The target is the putative transcriptional regulator from Synechococcus sp. PCC 7502, and the sequence used may be one domain of it.

Target sequence: MVTSHQSAKLIKELRYRLGMTQEQFAVQLGVTVSAVNRWENGKVQPSPLALRAMEYLANKDHAMADA

Starting binder, a nanobody (VHH) numbered sequentially along the chain: QVQLVESGGGLVQAGDSLRLSCAASGRTSRLLAMAWFRQAPGKEREFVAAILLRTGDTYYADSVRGRFTISKDNAKNTVNLRMNSLKSEDTAIYYCAADYWLPNLDISSPSSWRYWGQGTQVTVSS

Here is the predicted structure of the unmutated complex.
């Protein structure tokens, strides 16, 4: 079972992995910085669309590390 | 490609302790987390424990909380599972898993994990 607290930690780990500020992360995902902040503070879960955007970004980053 | 190799399984008596290790090799720089799952005969693979590799934050299934401890050695890309107070219900094949991202942010789902070891058998006799 996924909780808002668990989600917040995983989202923050991705952002840290990418070396991005919350603002930079928001731009890459096509969302507001307020949305990223709320996710990372456990206030709200990301939408399915936002989750797909994060997965795309994570896959791209992983592919670059392998190249 | 990430390769995971489990070790430390065996046959033990109820109440005994056992330590499992999982060594990760290959392209490990982007790994987010590592986990242990287990699968008993006729049952679905179930979550046991996970650890976030950067922070050391840990997560446990309720059935093992207080008895099992997951830990990491980032210098060796190794994750350990120390299992105390083993019960016959703990008998299973234990699998190491790893991923650089967890779909749907669900650490406890087997489908969230891309890299898997071959498994190590733990058998707890009464």
């Amino acid at each position: 079972m996924v909780t808002s607290h668990q989600s917040a930690k995983l989202i923050k780990e991705l952002r840290y992995r990418l070396g991005m500020t919350q603002e930079q992360f928001a731009v890459q995902l096509g969302v507001t910085v307020s949305a990223v902040n709320r996710w990372e503070n456990g206030k709200v879960q990301p939408s399915p669309l936002a989750l797909r955007a994060m997965e795309y970004l994570a896959n791209k980053d992983h592919a670059m590390a392998d190249a | 490609q990430v390769q995971l190799v489990e070790s430390g399984g065996g046959l033990v008596q109820a109440g005994d302790s056992l330590r499992l290790s999982c060594a990760a090799s290959g392209r490990t720089s982007r790994l987010l987390a590592m986990a242990w799952f287990r699968q008993a005969p006729g049952k679905e693979r179930e979550f046991v424990a996970a650890i976030l590799l950067r922070t050391g934050d840990t997560y446990y299934a309720d059935s093992v909380r207080g008895r099992f401890t997951i830990s990491k050695d980032n210098a060796k890309n190794t994750v350990n599972l120390r299992m105390n107070s083993l019960k016959s219900e703990d008998t299973a094949i234990y699998y190491c898993a790893a991923d650089y991202w967890l779909p749907n942010l669900d650490i406890s789902s087997p489908s969230s994990w891309r890299y898997w070891g071959q498994g190590t058998q733990v058998t707890v006799s009464s």

The structures, and every effect on binding described here, are computed: they are best read as reasonable guesses from a structure prediction model, not as measurements.

The first mutant carries a single swap in CDR1, Leu32→Lys. The modelled interface deteriorates badly. In the starting design, which is the first parent, Leu32 packs against Glu13 of the target. In the mutant the model cannot settle on a position for Lys32, so no replacement contact can be read. A likely reason is that a charged side chain is costly to bury where a nonpolar one sat. The parent is unchanged.

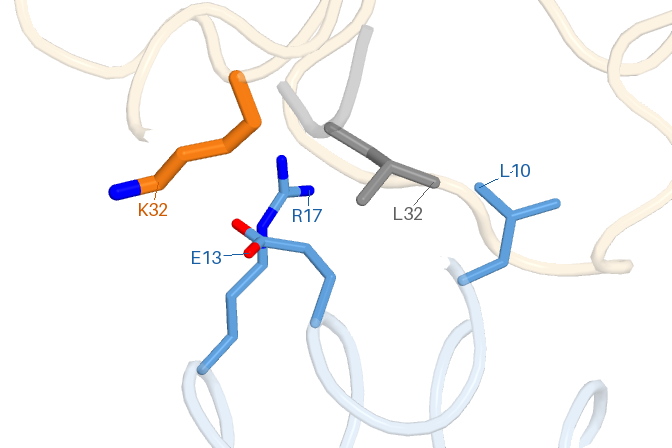
Leu32→Lys in close-up, with the old side chain in gray, the new one in orange and target residues Leu10, Glu13 and Arg17 in blue. The close-ups each come from a single predicted structure, whose polar contacts are dashed; only those that persist from model to model count as bonds in the text.

The next swap is in CDR3, Tyr100→Ser. This mutant is predicted to bind more weakly than the parent. Tyr100 packs on Ala58, Asn59 and His62 of the target and hydrogen-bonds to Asn59. Ser100 keeps only the packing on His62, while its backbone gains a hydrogen bond to Arg17. Serine is small and polar, so it probably covers too little of this surface. Tyr100 stays in the parent.

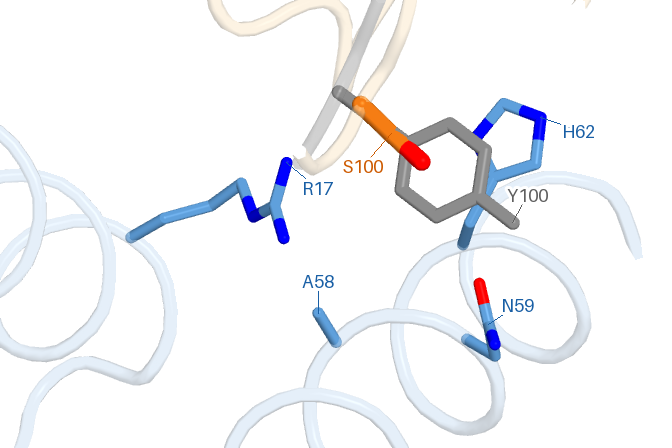
Tyr100→Ser in close-up, with target residues Arg17, Ala58, Asn59 and His62.

Leu32→His + Ile107→Asp pairs a CDR1 swap with one in CDR3. The mutant comes out far behind in the prediction. The parent's Leu32 packs on target Glu13 and its Ile107 on target Gln6; neither new side chain is placed reliably, so both contacts are lost from view. Both swaps exchange a nonpolar side chain for a more polar one, which may be the common problem, but the pair does not show which does more harm. Neither is carried forward.

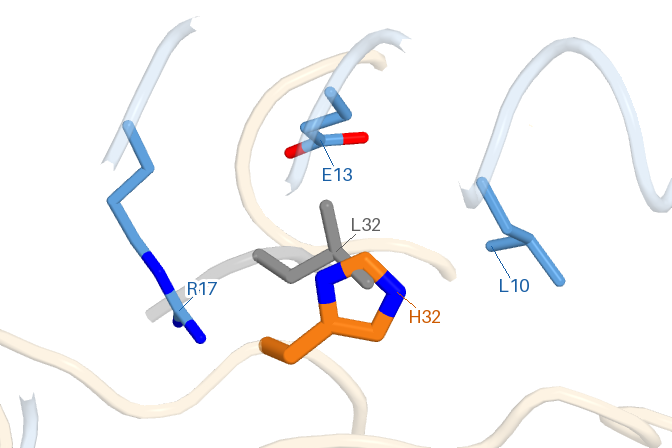
Leu32→His in close-up, with target residues Leu10, Glu13 and Arg17.

Leu31→Phe + Leu105→Tyr again joins CDR1 to CDR3. The modelled interface deteriorates. Leu31 only grazes target Arg17 in the parent, and Phe31 adds a backbone hydrogen bond to it. Leu105 has much more to lose: it packs on Ser7, Leu10, Ile11, Pro46 and Leu51, and Tyr105 shows none of that packing, only a backbone hydrogen bond to Gln6. Elsewhere, binder Arg27 trades its packing and salt bridge with Asp66 for hydrogen bonds to the backbones of His62, Ala63 and Ala65, and Asp57 no longer packs on Lys9. Tyrosine is perhaps too large and too polar for the mostly nonpolar patch under Leu105, though the swaps are not separated here. The parent stands.

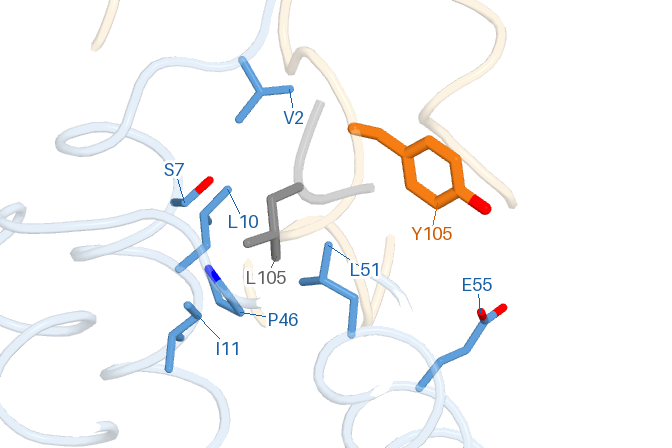
Leu105→Tyr in close-up, with target residues Val2, Ser7, Leu10, Ile11, Pro46, Leu51 and Glu55.

One CDR3 swap follows, Trp101→Asn. The mutant is predicted to bind more weakly. Trp101 lies across Leu14, Met54, Glu55 and Ala58 of the target; Asn101 gives up all four and makes a hydrogen bond to Asn59 instead. Binder Leu32 and Leu52 pick up packing on Arg17 and Lys9, but Arg30 loses its packing on Arg17 and Asp61, and Tyr100 its packing on Ala58. A small polar side chain probably cannot replace the broad aromatic surface of tryptophan. Trp101 remains in the parent.

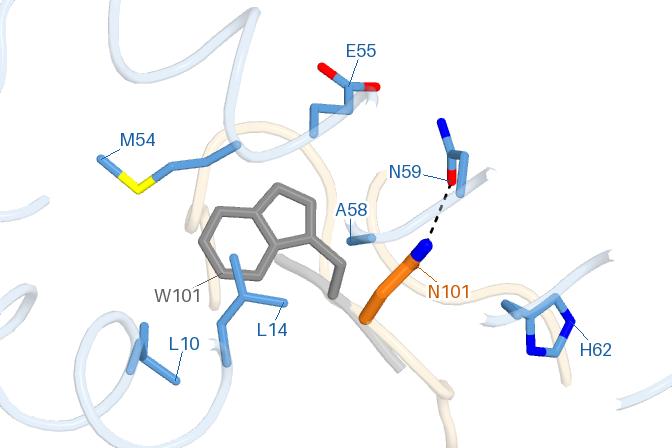
Trp101→Asn in close-up, with target residues Leu10, Leu14, Met54, Glu55, Ala58, Asn59 and His62.

Leu105→Phe tests the same CDR3 position as the earlier tyrosine, this time alone. It comes out behind the parent in the prediction. Phe105 still packs on Ser7, Leu10, Ile11 and Leu51 and adds Val2, losing only Pro46. Its neighbours fare less well: Asp106 no longer packs on Val2, nor Ile107 on Gln6. The larger ring may crowd these neighbours out, which would make size a problem here even without added polarity. Leu105 is retained.

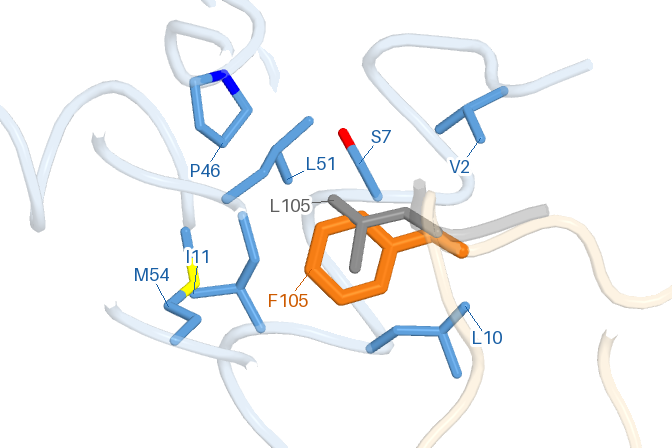
Leu105→Phe in close-up, with target residues Val2, Ser7, Leu10, Ile11, Pro46, Leu51 and Met54.

Tyr59→Phe + Ile107→Leu changes one residue in CDR2 and one in CDR3. The prediction is essentially level with the parent. Tyr59 packs on target Gln6; Phe59 does the same and reaches Lys9 as well. Ile107 also packs on Gln6, whereas Leu107 makes only marginal contact with Val2 and Leu10. Both swaps are conservative in size and character, which may be why so little changes. With no gain, neither is carried forward.

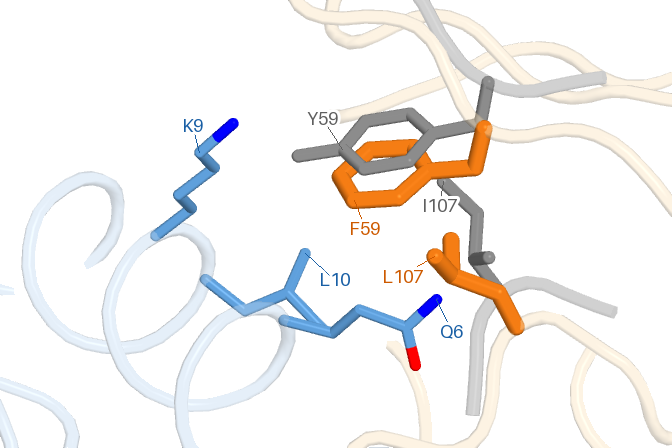
Tyr59→Phe + Ile107→Leu in close-up, with target residues Gln6, Lys9 and Leu10.

Tyr100→Val returns to the CDR3 position where serine was tried. The modelled interface improves. Val100 gives up the packing on Ala58 and Asn59 and the hydrogen bond to Asn59, keeps His62, and gains a backbone hydrogen bond to Arg17. Binder Arg27 exchanges its salt bridge with Asp66 for hydrogen bonds to the backbones of His62, Ala63 and Ala65. Ser100 made the same direct contacts as Val100, so these do not explain why one loses and the other gains; valine's larger nonpolar surface may matter. Val100 is carried forward into the new parent.

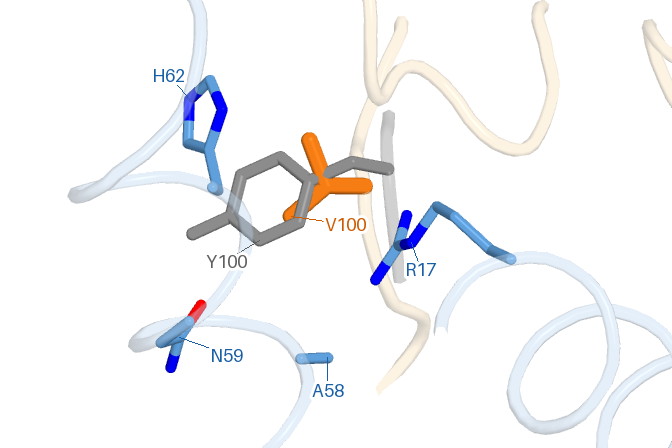
Tyr100→Val in close-up, with target residues Arg17, Ala58, Asn59 and His62.

Leu53→Phe + Arg54→His alters two adjacent residues in CDR2. This mutant is predicted to bind more tightly than the parent. Leu53 has no lasting contact with the target, while Phe53 makes a backbone hydrogen bond to Glu13. Arg54 packs on Glu13 and Tyr16 and forms a salt bridge with Glu13; His54 replaces the salt bridge with hydrogen bonds to Glu13 from both backbone and side chain, and packs on Arg17 as well as the original two. Binder Arg27 regains its salt bridge with Asp66, while Asp57 loses its own with Lys9. Histidine is less strongly charged than arginine, so it may sit more easily beside target Arg17. The share of each swap is unknown, and both enter the parent.

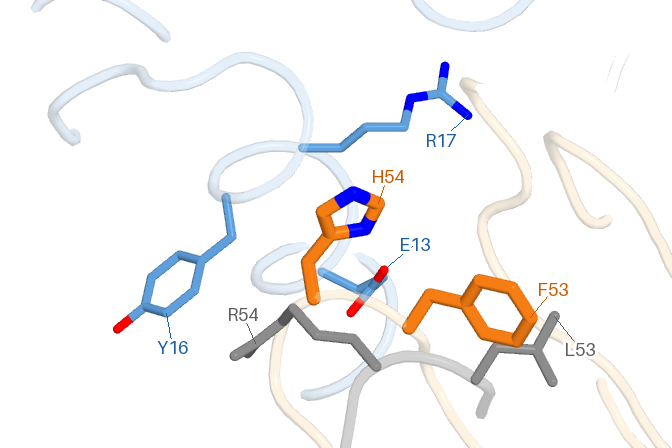
Leu53→Phe + Arg54→His in close-up, with target residues Glu13, Tyr16 and Arg17.

Phe53→Pro + Asp106→Thr now combines CDR2 with CDR3. The modelled interface deteriorates sharply. Pro53 loses the backbone hydrogen bond that Phe53 makes to Glu13 and is left with only slight contact there. Thr106 packs on target Val2 just as Asp106 does. Asp57 regains a salt bridge with Lys9 and Ile107 packs on Leu10, but Tyr59 loses its hydrogen bond to the backbone of Gln6. Proline's stiff backbone, with less capacity for hydrogen bonding, is a plausible cause, though the effect of threonine is not isolated. The parent keeps Phe53 and Asp106.

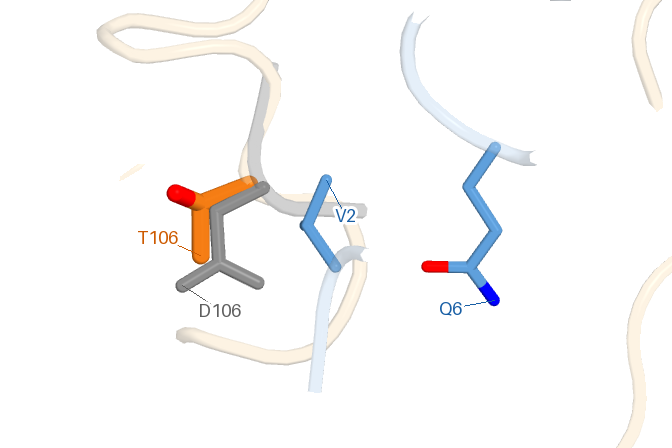
Asp106→Thr in close-up, with target residues Val2 and Gln6.

Ser29→Arg + Trp101→His is a CDR1 and CDR3 pair. It falls far behind the parent in the prediction. Ser29 hydrogen-bonds to target Asp66, but Arg29 merely brushes Ala65. Trp101 covers Leu14, Met54, Glu55 and Ala58, and His101 holds none of them. Binder Arg30 also comes close to the like-charged Arg17, and hydrogen bonds from Arg27 to His62 and Ala63 and from Tyr59 to Gln6 disappear. A new salt bridge between Asp57 and Lys9, and packing of Leu102 on Leu14, do not make up for this. Histidine, smaller and more polar than tryptophan, probably fills the patch poorly; how much Arg29 adds is unclear. Both swaps are dropped.

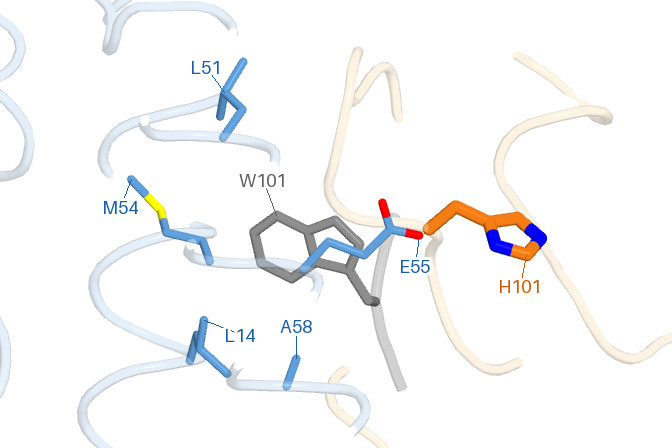
Trp101→His in close-up, with target residues Leu14, Leu51, Met54, Glu55 and Ala58.

Val100→Tyr + Asp106→Asn makes two changes in CDR3, one restoring the original tyrosine. The mutant comes out ahead in the prediction. Tyr100 does not recover its old contacts with Ala58 and Asn59; like Val100, it packs on His62 and makes a backbone hydrogen bond to Arg17. Asn106 packs on Val2 as Asp106 did. Binder Thr58 gains a backbone hydrogen bond to Lys9, while Arg27 loses one to Ala63 and Arg114 loses one to Asn59. These contacts do not account for the gain, and the two swaps cannot be told apart. Tyr100 and Asn106 both go into the new parent.

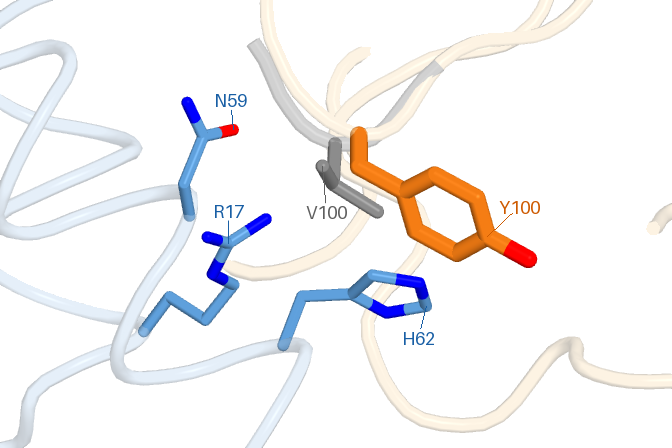
Val100→Tyr in close-up, with target residues Arg17, Asn59 and His62.

Phe53→Met + Trp101→Phe touches CDR2 and CDR3. This mutant is predicted to bind much more weakly. Met53 keeps the backbone hydrogen bond to Glu13. Phe101 still packs on Met54, Glu55 and Ala58 but no longer reaches Leu14, and binder Thr55 loses its packing on Lys12. Phenylalanine is smaller than tryptophan and probably leaves part of the patch uncovered, but the visible losses look modest for so large a drop, and methionine may contribute. The parent stays as it was.

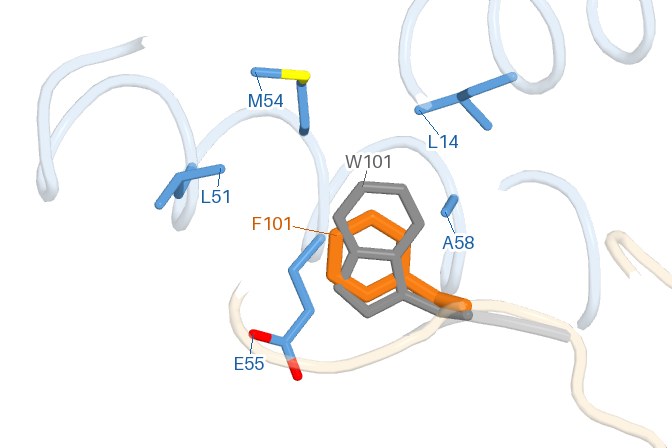
Trp101→Phe in close-up, with target residues Leu14, Leu51, Met54, Glu55 and Ala58.

Arg30→His + Leu52→Arg pairs CDR1 with CDR2. The modelled interface deteriorates severely. Arg30 is a busy residue in the parent: it packs on Arg17, Asp61, His62 and Ala65, forms a salt bridge with Asp61, and hydrogen-bonds to Arg17 through its backbone. Leu52 packs on Lys9, Leu10 and Glu13. The model gives neither replacement a trustworthy position. Histidine, shorter and less strongly charged, is probably a poor substitute in the salt bridge with Asp61, although the cost of Arg52 is not separated from it. Arg30 and Leu52 remain.

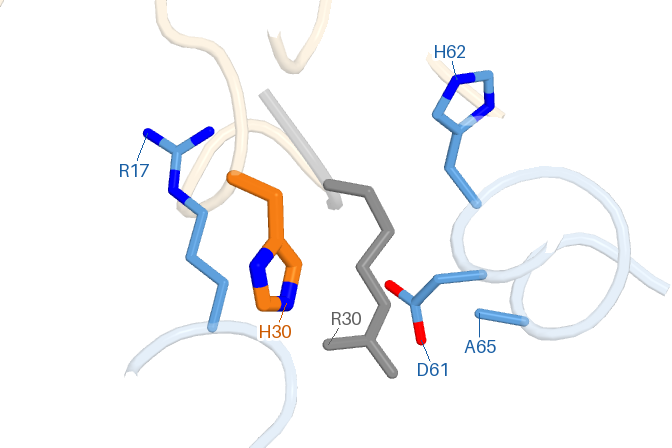
Arg30→His in close-up, with target residues Arg17, Asp61, His62 and Ala65.

Arg27→Gly + Leu102→Ile changes CDR1 and CDR3 together. The modelled interface improves. Gly27 has no lasting contact, so the salt bridge between Arg27 and target Asp66 is gone. Ile102 packs on Leu10 exactly as Leu102 did, and binder Leu32 now packs on Arg17 too. The listed contacts do not explain a gain that comes with the loss of a salt bridge; they suggest only that this salt bridge is dispensable. Which swap helps is unknown. Gly27 and Ile102 are both carried forward.

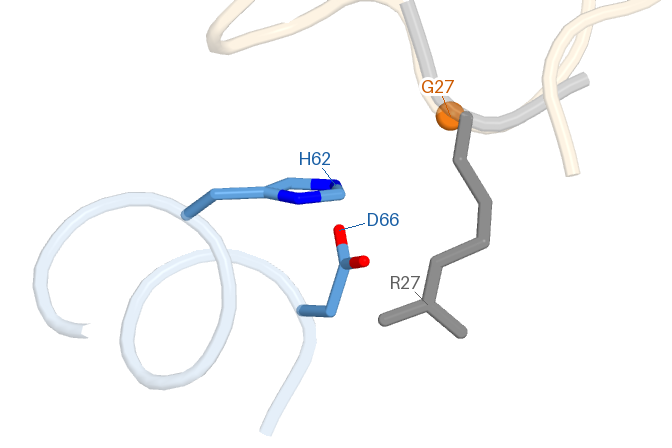
Arg27→Gly in close-up, with target residues His62 and Asp66.

Leu31→Pro + Tyr100→Ser brings serine back to position 100, now beside a CDR1 change. The mutant lands far behind the parent in the prediction. Leu31 barely meets Arg17, and Pro31 makes no lasting contact. Ser100 keeps the backbone hydrogen bond to Arg17 and the packing on His62, and even adds a hydrogen bond to His62. The damage shows at binder Arg30, which loses its packing on Arg17, its backbone hydrogen bond there and its salt bridge with Asp61. Stiff proline next door may disturb Arg30, but the pair leaves this open. Neither swap is kept.

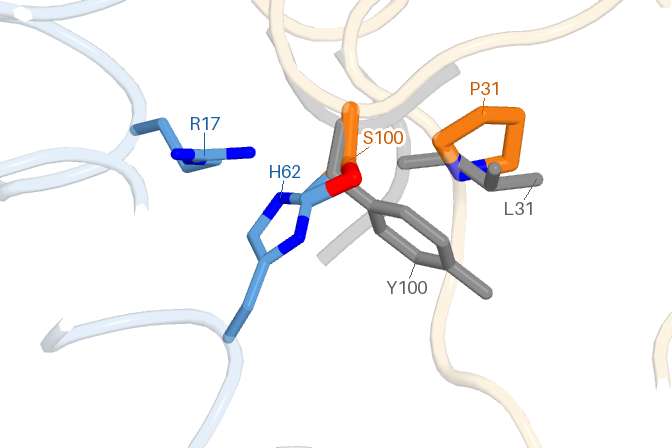
Leu31→Pro + Tyr100→Ser in close-up, with target residues Arg17 and His62.

Ser29→Phe + Thr55→Lys follows, in CDR1 and CDR2. It is predicted to bind far more weakly. Ser29 has slight contact with Ala65 and Asp66, which Phe29 loses. Thr55 packs on Lys12, Glu13 and Tyr16 and hydrogen-bonds to Glu13 through both side chain and backbone; Lys55 keeps only the backbone bond and sits close to Lys12. Tyr100 regains Ala58 and Asn59, and Thr28 packs on Ala65, but Arg30 loses His62, Leu32 loses Arg17, and Thr58 loses its backbone hydrogen bond to Lys9. Repulsion between Lys55 and Lys12 is a likely factor, with the part played by Phe29 unresolved. The parent is unchanged.

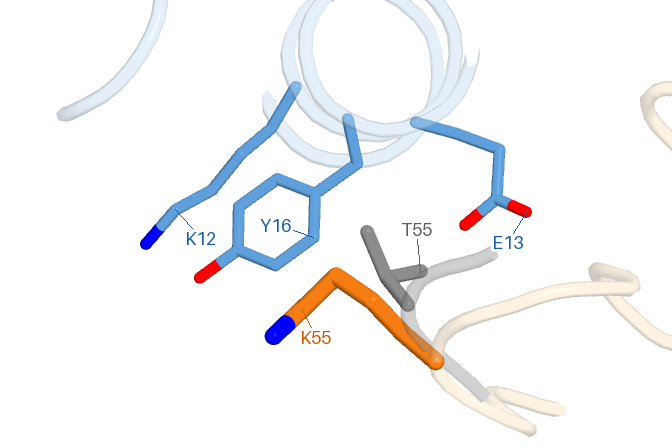
Thr55→Lys in close-up, with target residues Lys12, Glu13 and Tyr16.

His54→Gly + Tyr100→Ala trims one side chain in CDR2 and one in CDR3. The modelled interface deteriorates heavily. His54 packs on Glu13, Tyr16 and Arg17 and hydrogen-bonds to Glu13, while Tyr100 packs on His62 and bonds to Arg17 through its backbone. Neither small replacement is positioned with any certainty. Removing so much side chain probably strips away contact surface at both places, in unknown proportion. His54 and Tyr100 stay.

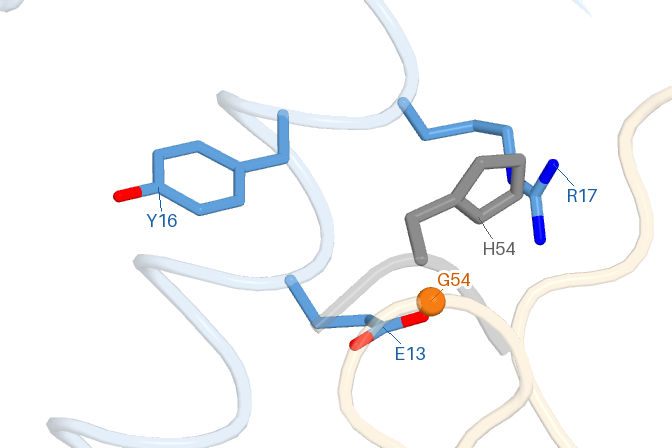
His54→Gly in close-up, with target residues Glu13, Tyr16 and Arg17.

Leu52→Asp + Tyr100→Trp is another CDR2 and CDR3 pair. The mutant trails the parent by a wide margin in the prediction. Leu52 packs on Lys9, Leu10 and Glu13, and Tyr100 on His62; the model finds no dependable place for Asp52 or Trp100. A charged aspartate is probably unwelcome where leucine meets Leu10 and Glu13, but whether the larger Trp100 also hurts cannot be told. The parent keeps both residues.

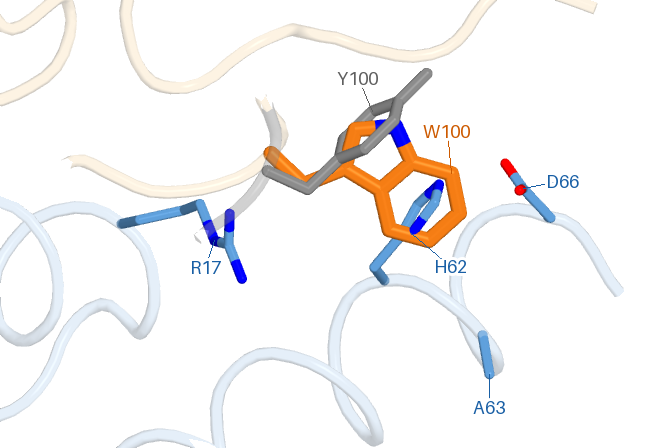
Tyr100→Trp in close-up, with the mutant laid onto the earlier design's pose and target residues Arg17, His62, Ala63 and Asp66.

The best design overall is therefore the mutant that brought in Gly27 and Ile102. It differs from the start by Arg27→Gly + Leu53→Phe + Arg54→His + Leu102→Ile + Asp106→Asn, with Tyr100 back to its original identity. It is predicted to bind much more tightly than the starting design, and the model is confident in its interface.

Final binder sequence: QVQLVESGGGLVQAGDSLRLSCAASGGTSRLLAMAWFRQAPGKEREFVAAILFHTGDTYYADSVRGRFTISKDNAKNTVNLRMNSLKSEDTAIYYCAADYWIPNLNISSPSSWRYWGQGTQVTVSS

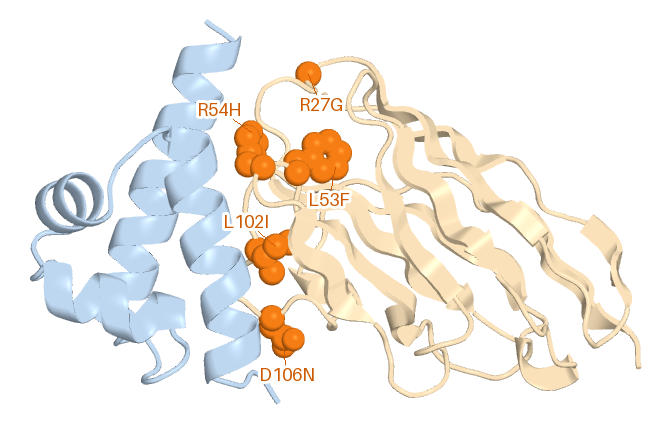
The whole final complex, with the target in pale blue, the binder in pale orange and the side chains that differ from the start as orange spheres.

For this target, the predictions favor a nonpolar core flanked by polar contacts. In CDR3, position 101 wants tryptophan over Leu14, Met54, Glu55 and Ala58: asparagine alone is worse, and histidine and phenylalanine both fail in pairs. Position 105 wants leucine over Leu10, Ile11 and Leu51; phenylalanine alone is worse, and tyrosine fares no better in company. Position 102 accepts leucine or isoleucine against Leu10. Position 100 suits tyrosine or valine beside His62, while serine is worse alone; the alanine and tryptophan results are clouded by their partners.

In CDR1, position 32 should stay leucine, since lysine alone is very costly and histidine fails in a pair. Arg30, with its salt bridge to Asp61, looks worth keeping, but its only replacement came with a second swap. Arg27 appears dispensable.

In CDR2, the predictions favor nonpolar Leu52, then Phe53, His54 and Thr55 gathered around Glu13. The support is weaker here, because every test at these positions came in a pair. Lysine at 55 risks repulsion from Lys12, and proline at 53 forfeits a backbone hydrogen bond. Asparagine at 106 belongs to an improved pair, with its own share unknown.

The main things to avoid are charge in place of the leucines at 32 and 52, small or polar side chains in place of Trp101, and aromatic rings at 105. Nor is a count of polar contacts a safe guide: the predictions improve when Arg27 gives up its salt bridge, and worsen when Asn101 gains a hydrogen bond.